Replacements in an antibody Fv modelled against an HsdR N-terminal domain-containing protein

The target was a type I restriction enzyme HsdR N-terminal domain-containing protein from Chitinophagaceae.

Target sequence: MITINYPKFNFKIKEEKSKKLIFDEVRKLWVRLTPEEWVRQNFLQYLIQQKHYPASLIAVEKEIFIADVKKRCDIIIYKNSQPFIIVECKEMNVPINEKVINQILTYNQSLRVAILIITNGNSTFAYETLTQKTLTDIPEFNIA

Starting Fv, numbered sequentially along each chain: VH: EVQLQESGPSLVKPSQTLSLTCSVTGDSVTSRVWSWIRKFPGNKLEYMGYIGPDGSTSYHPSLKSRISITRDTSKNQYYLQLNSVTTEDTATYYCASNALGVWGAGTTVTVSS VL: DIVLTQSPATLSVTPGDSVSLSCRASQSLFSLLHWYQQKSHESPRLLIKYAKFRESGIPSRFSGSGSGTDFTLSINSVETEDFGMYFCQQVINEIKTFGGGTKLEIK

Folding the sequences together gives this model.
Amino acid sequence: MITINYPKFNFKIKEEKSKKLIFDEVRKLWVRLTPEEWVRQNFLQYLIQQKHYPASLIAVEKEIFIADVKKRCDIIIYKNSQPFIIVECKEMNVPINEKVINQILTYNQSLRVAILIITNGNSTFAYETLTQKTLTDIPEFNIA
Amino acid sequence: EVQLQESGPSLVKPSQTLSLTCSVTGDSVTSRVWSWIRKFPGNKLEYMGYIGPDGSTSYHPSLKSRISITRDTSKNQYYLQLNSVTTEDTATYYCASNALGVWGAGTTVTVSS
Amino acid sequence: DIVLTQSPATLSVTPGDSVSLSCRASQSLFSLLHWYQQKSHESPRLLIKYAKFRESGIPSRFSGSGSGTDFTLSINSVETEDFGMYFCQQVINEIKTFGGGTKLEIK
Repeated sequence: MITINYPKFNFKIKEEKSKKLIFDEVRKLWVRLTPEEWVRQNFLQYLIQQKHYPASLIAVEKEIFIADVKKRCDIIIYKNSQPFIIVECKEMNVPINEKVINQILTYNQSLRVAILIITNGNSTFAYETLTQKTLTDIPEFNIA
Repeated sequence: EVQLQESGPSLVKPSQTLSLTCSVTGDSVTSRVWSWIRKFPGNKLEYMGYIGPDGSTSYHPSLKSRISITRDTSKNQYYLQLNSVTTEDTATYYCASNALGVWGAGTTVTVSS
Repeated sequence: DIVLTQSPATLSVTPGDSVSLSCRASQSLFSLLHWYQQKSHESPRLLIKYAKFRESGIPSRFSGSGSGTDFTLSINSVETEDFGMYFCQQVINEIKTFGGGTKLEIK
């Protein structure tokens, strides 16, 4: 498991009719600020600001086809016009346990992505499919 | 279809260096993680190490001081070098892709004086 | 330093019997474990990826189950071509260690 110490990112947050909204800089729209959305937004900014992934290569809550199976992915990072990293986000109270990890490994049967990630804000699991190993850190963006 | 074929000597004397070649067909030696695995007498398997797409390597800790895995991209081959062998290194040596589940036929190496 | 313990070491059965082979890990692997078959004079053959996903071309009589530290390979109605060695392999770390193997032999 990886522990990420998130910097204090500058988010745009507003209230409408007693509901909190957060601005998603990737999708360019306001979304409801739920506990899971908070995890997703922090992880997005971590990828962009700390790991230097270009925002233009990131898709959020996108439906894709993986070996003819339709999946809605929380975060997808592209490289060379192909899905490269898939991230599943959970709220902090959902433990990253064997059940959750087994679900993402089910996607691995149909996935051709290099890295599988699950995060709940407290703990992050990352698996590199080419080397078949867990990672101790989220890799920085590398053009090559 | 990906195929792997080991080649090298079948007999090596103690204290010498064991050198093996794996020829890869149907894929590039730079496209995957390629491994060396050996099977001892008594049917025990040992994962020796690998070379990755970027040329980085990782080795079993017990072999770290004696092992080297290299490649030649122009020949589409990768290599095992094991220094200072003893009779305990007698085994069948396989090249493999763990991700594909593809193994070579294996080559038996005996270390004997 | 992950130890994989396979049991039994040898399993003698008659064709048509159903069997279960055990692999126990010294620490949790989640589902990051593969199963291999090796027949005499052949290279190992990948049967099951990630504890439960049968490889293409593997007969449906083979199935895998378990997670964490306890894993099982099941063979429903053993056929004569199934006799040989079976190995589990952890795929959580860079160095992929194997279990000691189970020999499946004719009774």

All structures and all judgements of binding below came from computation, not from experiment.

(1) The first variant carried light-chain V91A, in CDR-L3. The valine had rested against target Q132, with its backbone hydrogen-bonded to target Y127. The predicted verdict on binding was an improvement, and the variant became the current lead. Alanine kept both interactions, so the larger side chain was apparently not needed for them. Nearby, heavy-chain N98 lost a hydrogen bond to target Q132, light-chain K96 stopped packing against that residue, and light-chain I92 lost one backbone hydrogen bond to target T134. The contacts therefore did not explain the gain.

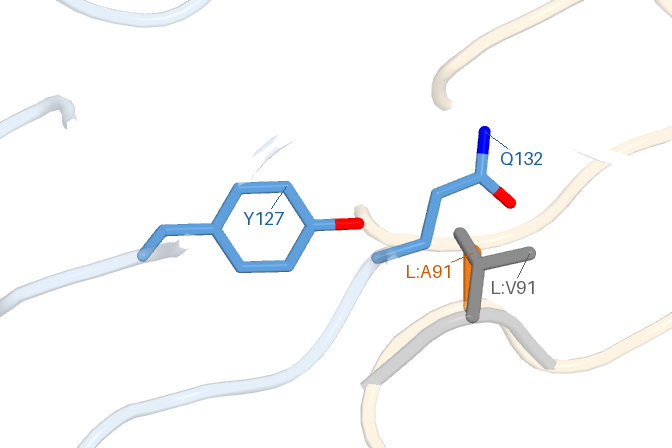
Light-chain V91A beside target Y127 and Q132, with the old side chain in gray, the new one in orange and target residues in blue. Only one of the repeated predictions is pictured each time, with dashes for its possible hydrogen bonds; a bond that most other predictions lack is treated as absent in the text.

(2) Heavy-chain Y50F was combined with light-chain L32V/Y50A/A91V. Heavy-chain Y50 had only grazed target T131. Light-chain L32 and Y50 had both lain against target L105 and Y127, and A91 had contacted target Y127 and Q132. Predicted affinity fell sharply, and the variant was dropped. No reliable binding pose emerged. Shortening two side chains that covered the same leucine and tyrosine may have left a hydrophobic patch poorly filled, although no single replacement could be blamed.

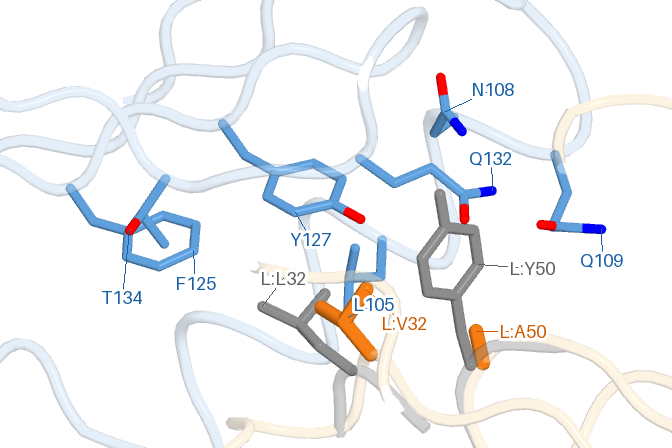
Light-chain L32V/Y50A laid onto the earlier design's pose, near target L105, Y127 and Q132.

(3) Light-chain I92K altered a CDR-L3 residue that had packed against target T134 and shared a main-chain hydrogen bond with it. The replacement appeared to leave modelled affinity higher, and it was carried forward. Lysine gave up the packing but preserved the hydrogen bond. This suggested that the position gripped the target strand chiefly through its backbone. Lysine formed no new contact that would account for the improvement.

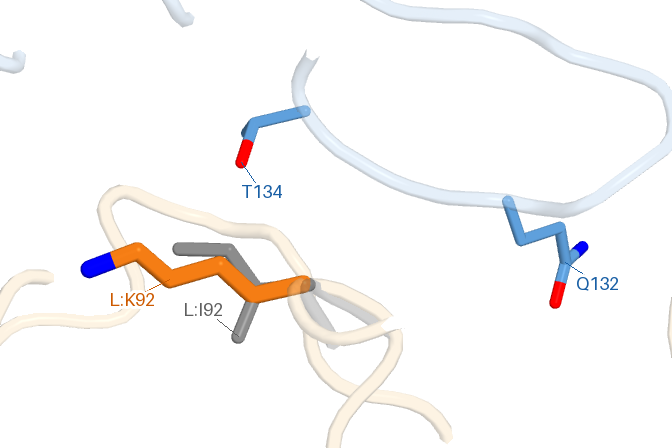
Light-chain I92K near target Q132 and T134.

(4) Light-chain F30S replaced a CDR-L1 phenylalanine that had lain against target E98 and I101, on a helix, and F125, on a strand. When it was introduced into the current lead, predicted binding was greatly weakened, so phenylalanine was retained. The variant could not be placed on the target with confidence. A small, polar serine presumably could neither span the helix and strand nor cover their nonpolar side chains as the ring had.

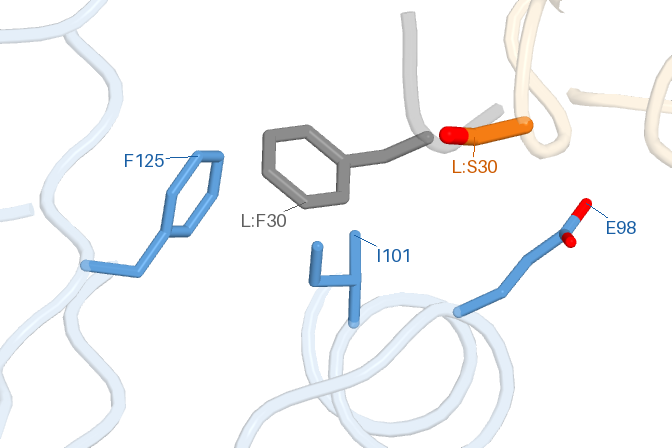
Light-chain F30S with target E98, I101 and F125.

(5) Heavy-chain R32N/S58A was tested with light-chain F30Y/N93A. Neither heavy-chain residue had made a persistent contact. Light-chain F30 had occupied the patch formed by target E98, I101 and F125, while N93 had brushed target Q132 and K133. Carrying these replacements, the Fv was expected to attach more firmly, and it became the current lead. Light-chain Y30 kept the contacts of the phenylalanine, and A93 remained peripheral. Heavy-chain N32 just reached target L130, and A58 stayed clear. Elsewhere, heavy-chain N98 gained a hydrogen bond to the backbone of target T131, heavy-chain A99 settled against target L130, and light-chain K96 again packed against target Q132. A closer fit around this target loop may have produced the gain, but it could not be assigned to one replacement.

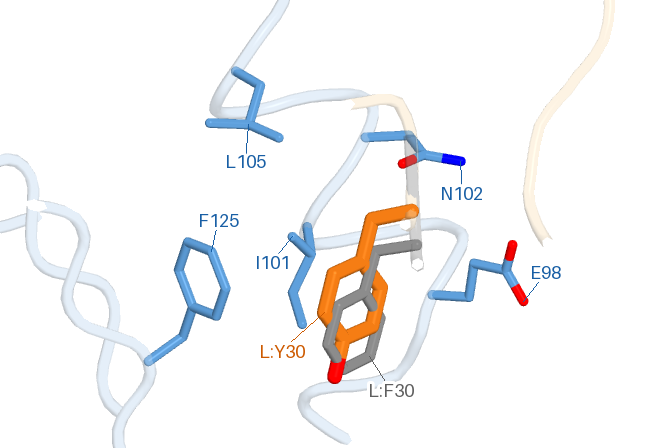
Light-chain F30Y with target E98, I101, N102, L105 and F125.

(6) Heavy-chain S56D/A99S was paired with the light-chain reversions Y30F/A93N. Heavy-chain S56 had made no lasting contact, whereas A99 had rested on target L130. Light-chain Y30 had covered target E98, I101 and F125, and A93 had skimmed target Q132 and K133. The computed result was a large regression from the current lead, and none of the four was kept. The reverted residues made the same contacts as those they replaced, and heavy-chain D56 did not engage the target. Heavy-chain S99 lost the packing on target L130 and only grazed Q132. A polar hydroxyl may have suited the leucine poorly, although this replacement was not isolated.

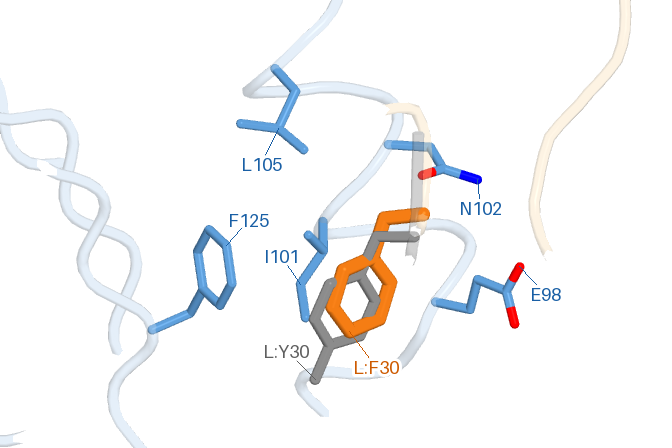
Light-chain Y30F with target E98, I101, N102, L105 and F125.

(7) Light-chain Y30Q exchanged the ring lying on target E98, I101 and F125 for a flexible amide. The predicted verdict was much worse binding, and tyrosine stayed. Of those three partners, glutamine kept only I101. Hydrogen bonds were also lost from light-chain S28 to target E98, from the light-chain S31 backbone to target N102, and from heavy-chain N98 to the target T131 backbone. The ring therefore seemed both to fill the patch and to hold neighbouring residues in position.

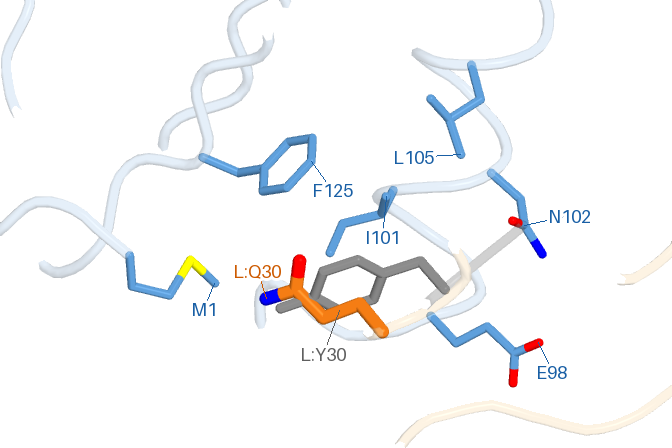
Light-chain Y30Q with target E98, I101, N102 and F125.

(8) Light-chain A91V restored the starting residue where alanine had packed against target Q132 and bonded through its backbone to target Y127. Predicted affinity was essentially flat, and the current lead kept alanine. Valine made the same contacts. Heavy-chain N98 switched its hydrogen bond from the target T131 backbone to Q132, and light-chain K92 gained another backbone hydrogen bond to target T134. The advantage of alanine in variant 1 thus appeared to depend on the surrounding sequence.

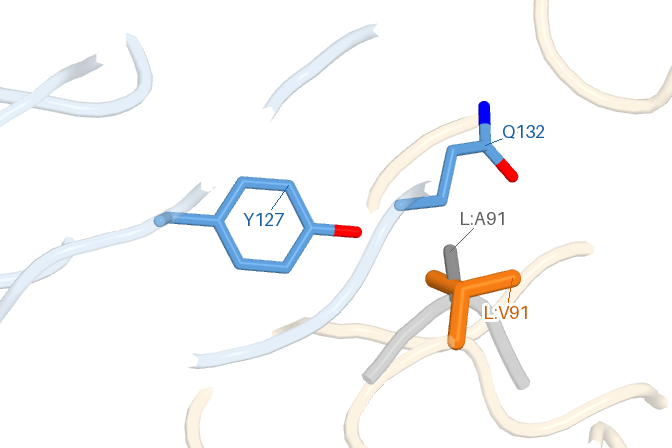
Light-chain A91V beside target Y127 and Q132.

(9) Light-chain E94G removed a CDR-L3 glutamate that had lain along target K133 and formed a salt bridge with it. This seemed to leave modelled affinity about where it was, and the replacement was not adopted. Glycine only brushed target T131 and K133, and light-chain K96 no longer packed against target Q132. The salt bridge apparently contributed little, as is common when water competes for both charges.

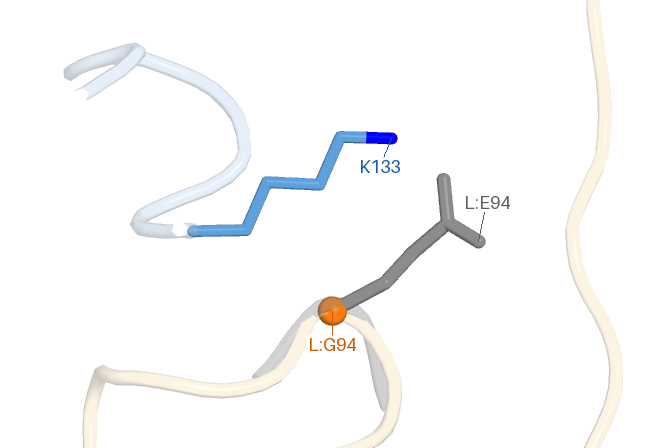
Light-chain E94G near target K133.

(10) Heavy-chain A99I was combined with light-chain Y50R/A93G/E94Q. Heavy-chain A99 had contacted target L130. Light-chain Y50 had lain against target Y127, A93 had grazed target Q132 and K133, and E94 had paired with target K133. With these replacements in the current lead, predicted binding was greatly weakened, and the variant was discarded. Heavy-chain I99 still packed against target L130, now joined by heavy-chain P53. Light-chain G93 remained marginal, and Q94 touched target K133 without a salt bridge. Light-chain R50 lost target Y127 and made only glancing contact with L105, T106 and Q109. Light-chain F53 also left target Q109, and heavy-chain N98 lost its bond to the target T131 backbone. Since the salt bridge had been dispensable in variant 9, loss of the aromatic contact was a likelier cause, though the added bulk of isoleucine or flexibility of glycine could have contributed.

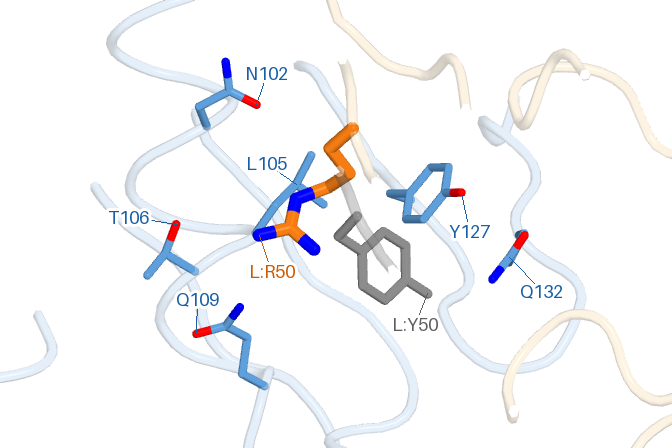
Light-chain Y50R with target L105, T106, Q109 and Y127.

(11) Light-chain F53L replaced a CDR-L2 ring that had rested on target T106 and Q109. Carrying it, the Fv was expected to attach about as firmly as before, and the current lead was unchanged. Leucine kept only the contact with Q109, while light-chain K49 gained a hydrogen bond to that same residue. This polar part of the target did not seem to require a ring, and the new bond may have offset the lost packing.

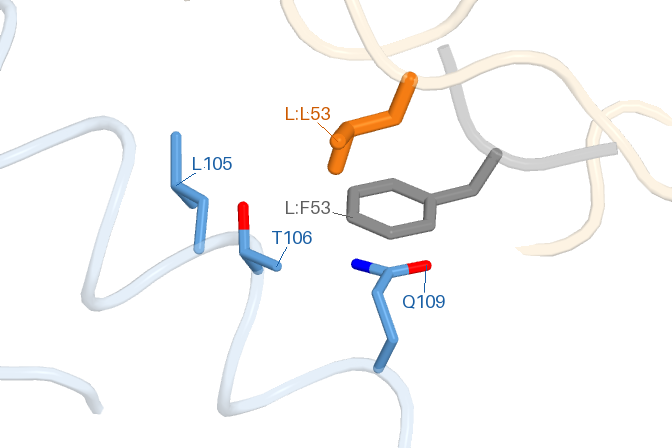
Light-chain F53L with target L105, T106 and Q109.

(12) The next variant carried light-chain K49R/Y50A/E94D/K96R. K49 had made no persistent contact, Y50 had packed against target Y127, and E94 had formed the salt bridge with target K133. K96 had lain against target Q132 and hydrogen-bonded to the backbone of target T131 and Q132. The prediction was a large regression from the current lead, and the set was rejected. No dependable pose was obtained. Three replacements preserved charge but altered shape, and the broader arginine at position 96 may have fitted the target backbone poorly. As in variants 2 and 10, the light-chain Y50 ring was also removed, again alongside other changes.

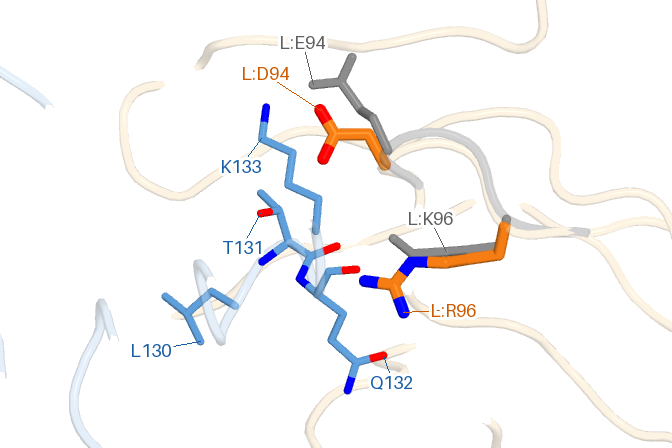
Light-chain K96R/E94D laid onto the earlier design's pose, near target L130, T131, Q132 and K133.

(13) Light-chain A93S added a hydroxyl to a residue that had only skimmed target Q132 and K133. The predicted verdict was steady binding, and alanine was retained. Serine made the same faint contacts and no hydrogen bond to the target, consistent with a side chain that had little part in the interface.

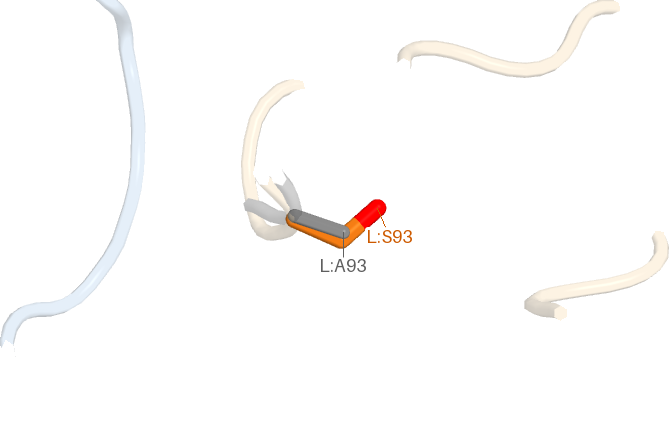
Light-chain A93S, with no target residue close enough to be drawn.

(14) Light-chain Y30N placed a short amide where tyrosine had covered target E98, I101 and F125. Predicted affinity dropped steeply, and the replacement was not kept. Asparagine reached E98 and I101 but not F125. The light-chain S31 backbone lost its hydrogen bond to target N102, although light-chain Y50 gained contact with target L105. Together with the serine and glutamine variants, this suggested that the patch needed a large, ring-like surface extending to target F125.

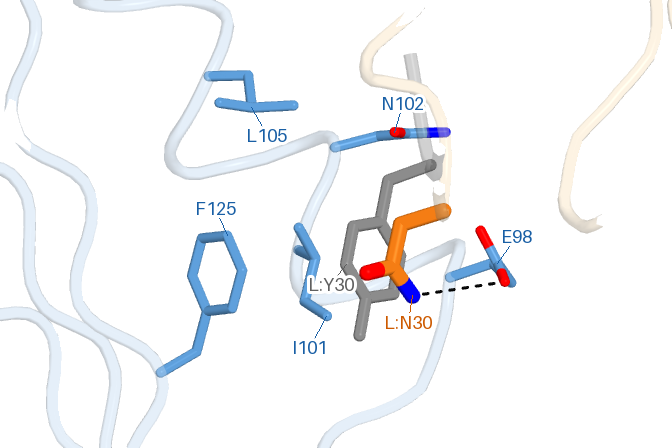
Light-chain Y30N with target E98, I101, N102 and F125.

The best design overall was variant 5, which carried heavy-chain R32N/S58A and light-chain F30Y/V91A/I92K/N93A. Its interface was modelled with confidence, and its predicted binding was far better than that of the starting Fv.

Final sequence: VH: EVQLQESGPSLVKPSQTLSLTCSVTGDSVTSNVWSWIRKFPGNKLEYMGYIGPDGSTAYHPSLKSRISITRDTSKNQYYLQLNSVTTEDTATYYCASNALGVWGAGTTVTVSS VL: DIVLTQSPATLSVTPGDSVSLSCRASQSLYSLLHWYQQKSHESPRLLIKYAKFRESGIPSRFSGSGSGTDFTLSINSVETEDFGMYFCQQAKAEIKTFGGGTKLEIK

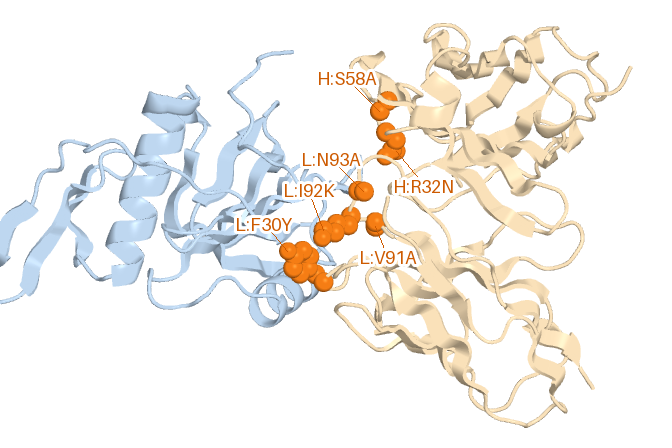
The whole final complex, with the target in pale blue, the Fv in pale orange and side chains differing from the start as orange spheres.

Against this target, the predictions most clearly favored an aromatic residue at light-chain position 30, spanning target E98, I101 and F125. Tyrosine and phenylalanine both fitted, whereas serine, glutamine and asparagine were each very costly. Around the ring, light-chain S28 and G68 hydrogen-bonded to target E98, and S31 and S67 to target N102. The predictions also favored keeping light-chain L32 and Y50 over the hydrophobic surface of target L105 and Y127, and a small nonpolar heavy-chain A99 beside target L130, although these were changed only in combination.

Along target T131 to T134, the favored design relied largely on hydrogen bonds, from heavy-chain N98, light-chain H34 and K96, and the backbone of light-chain position 92, where lysine was preferred to isoleucine. There was more freedom at light-chain position 91 (alanine or valine in the final background), 93 (alanine or serine), 53 (phenylalanine or leucine) and 94, whose salt bridge was dispensable. The changes to avoid, on these predictions, were those that put short or polar side chains in place of the rings covering the target's hydrophobic patches.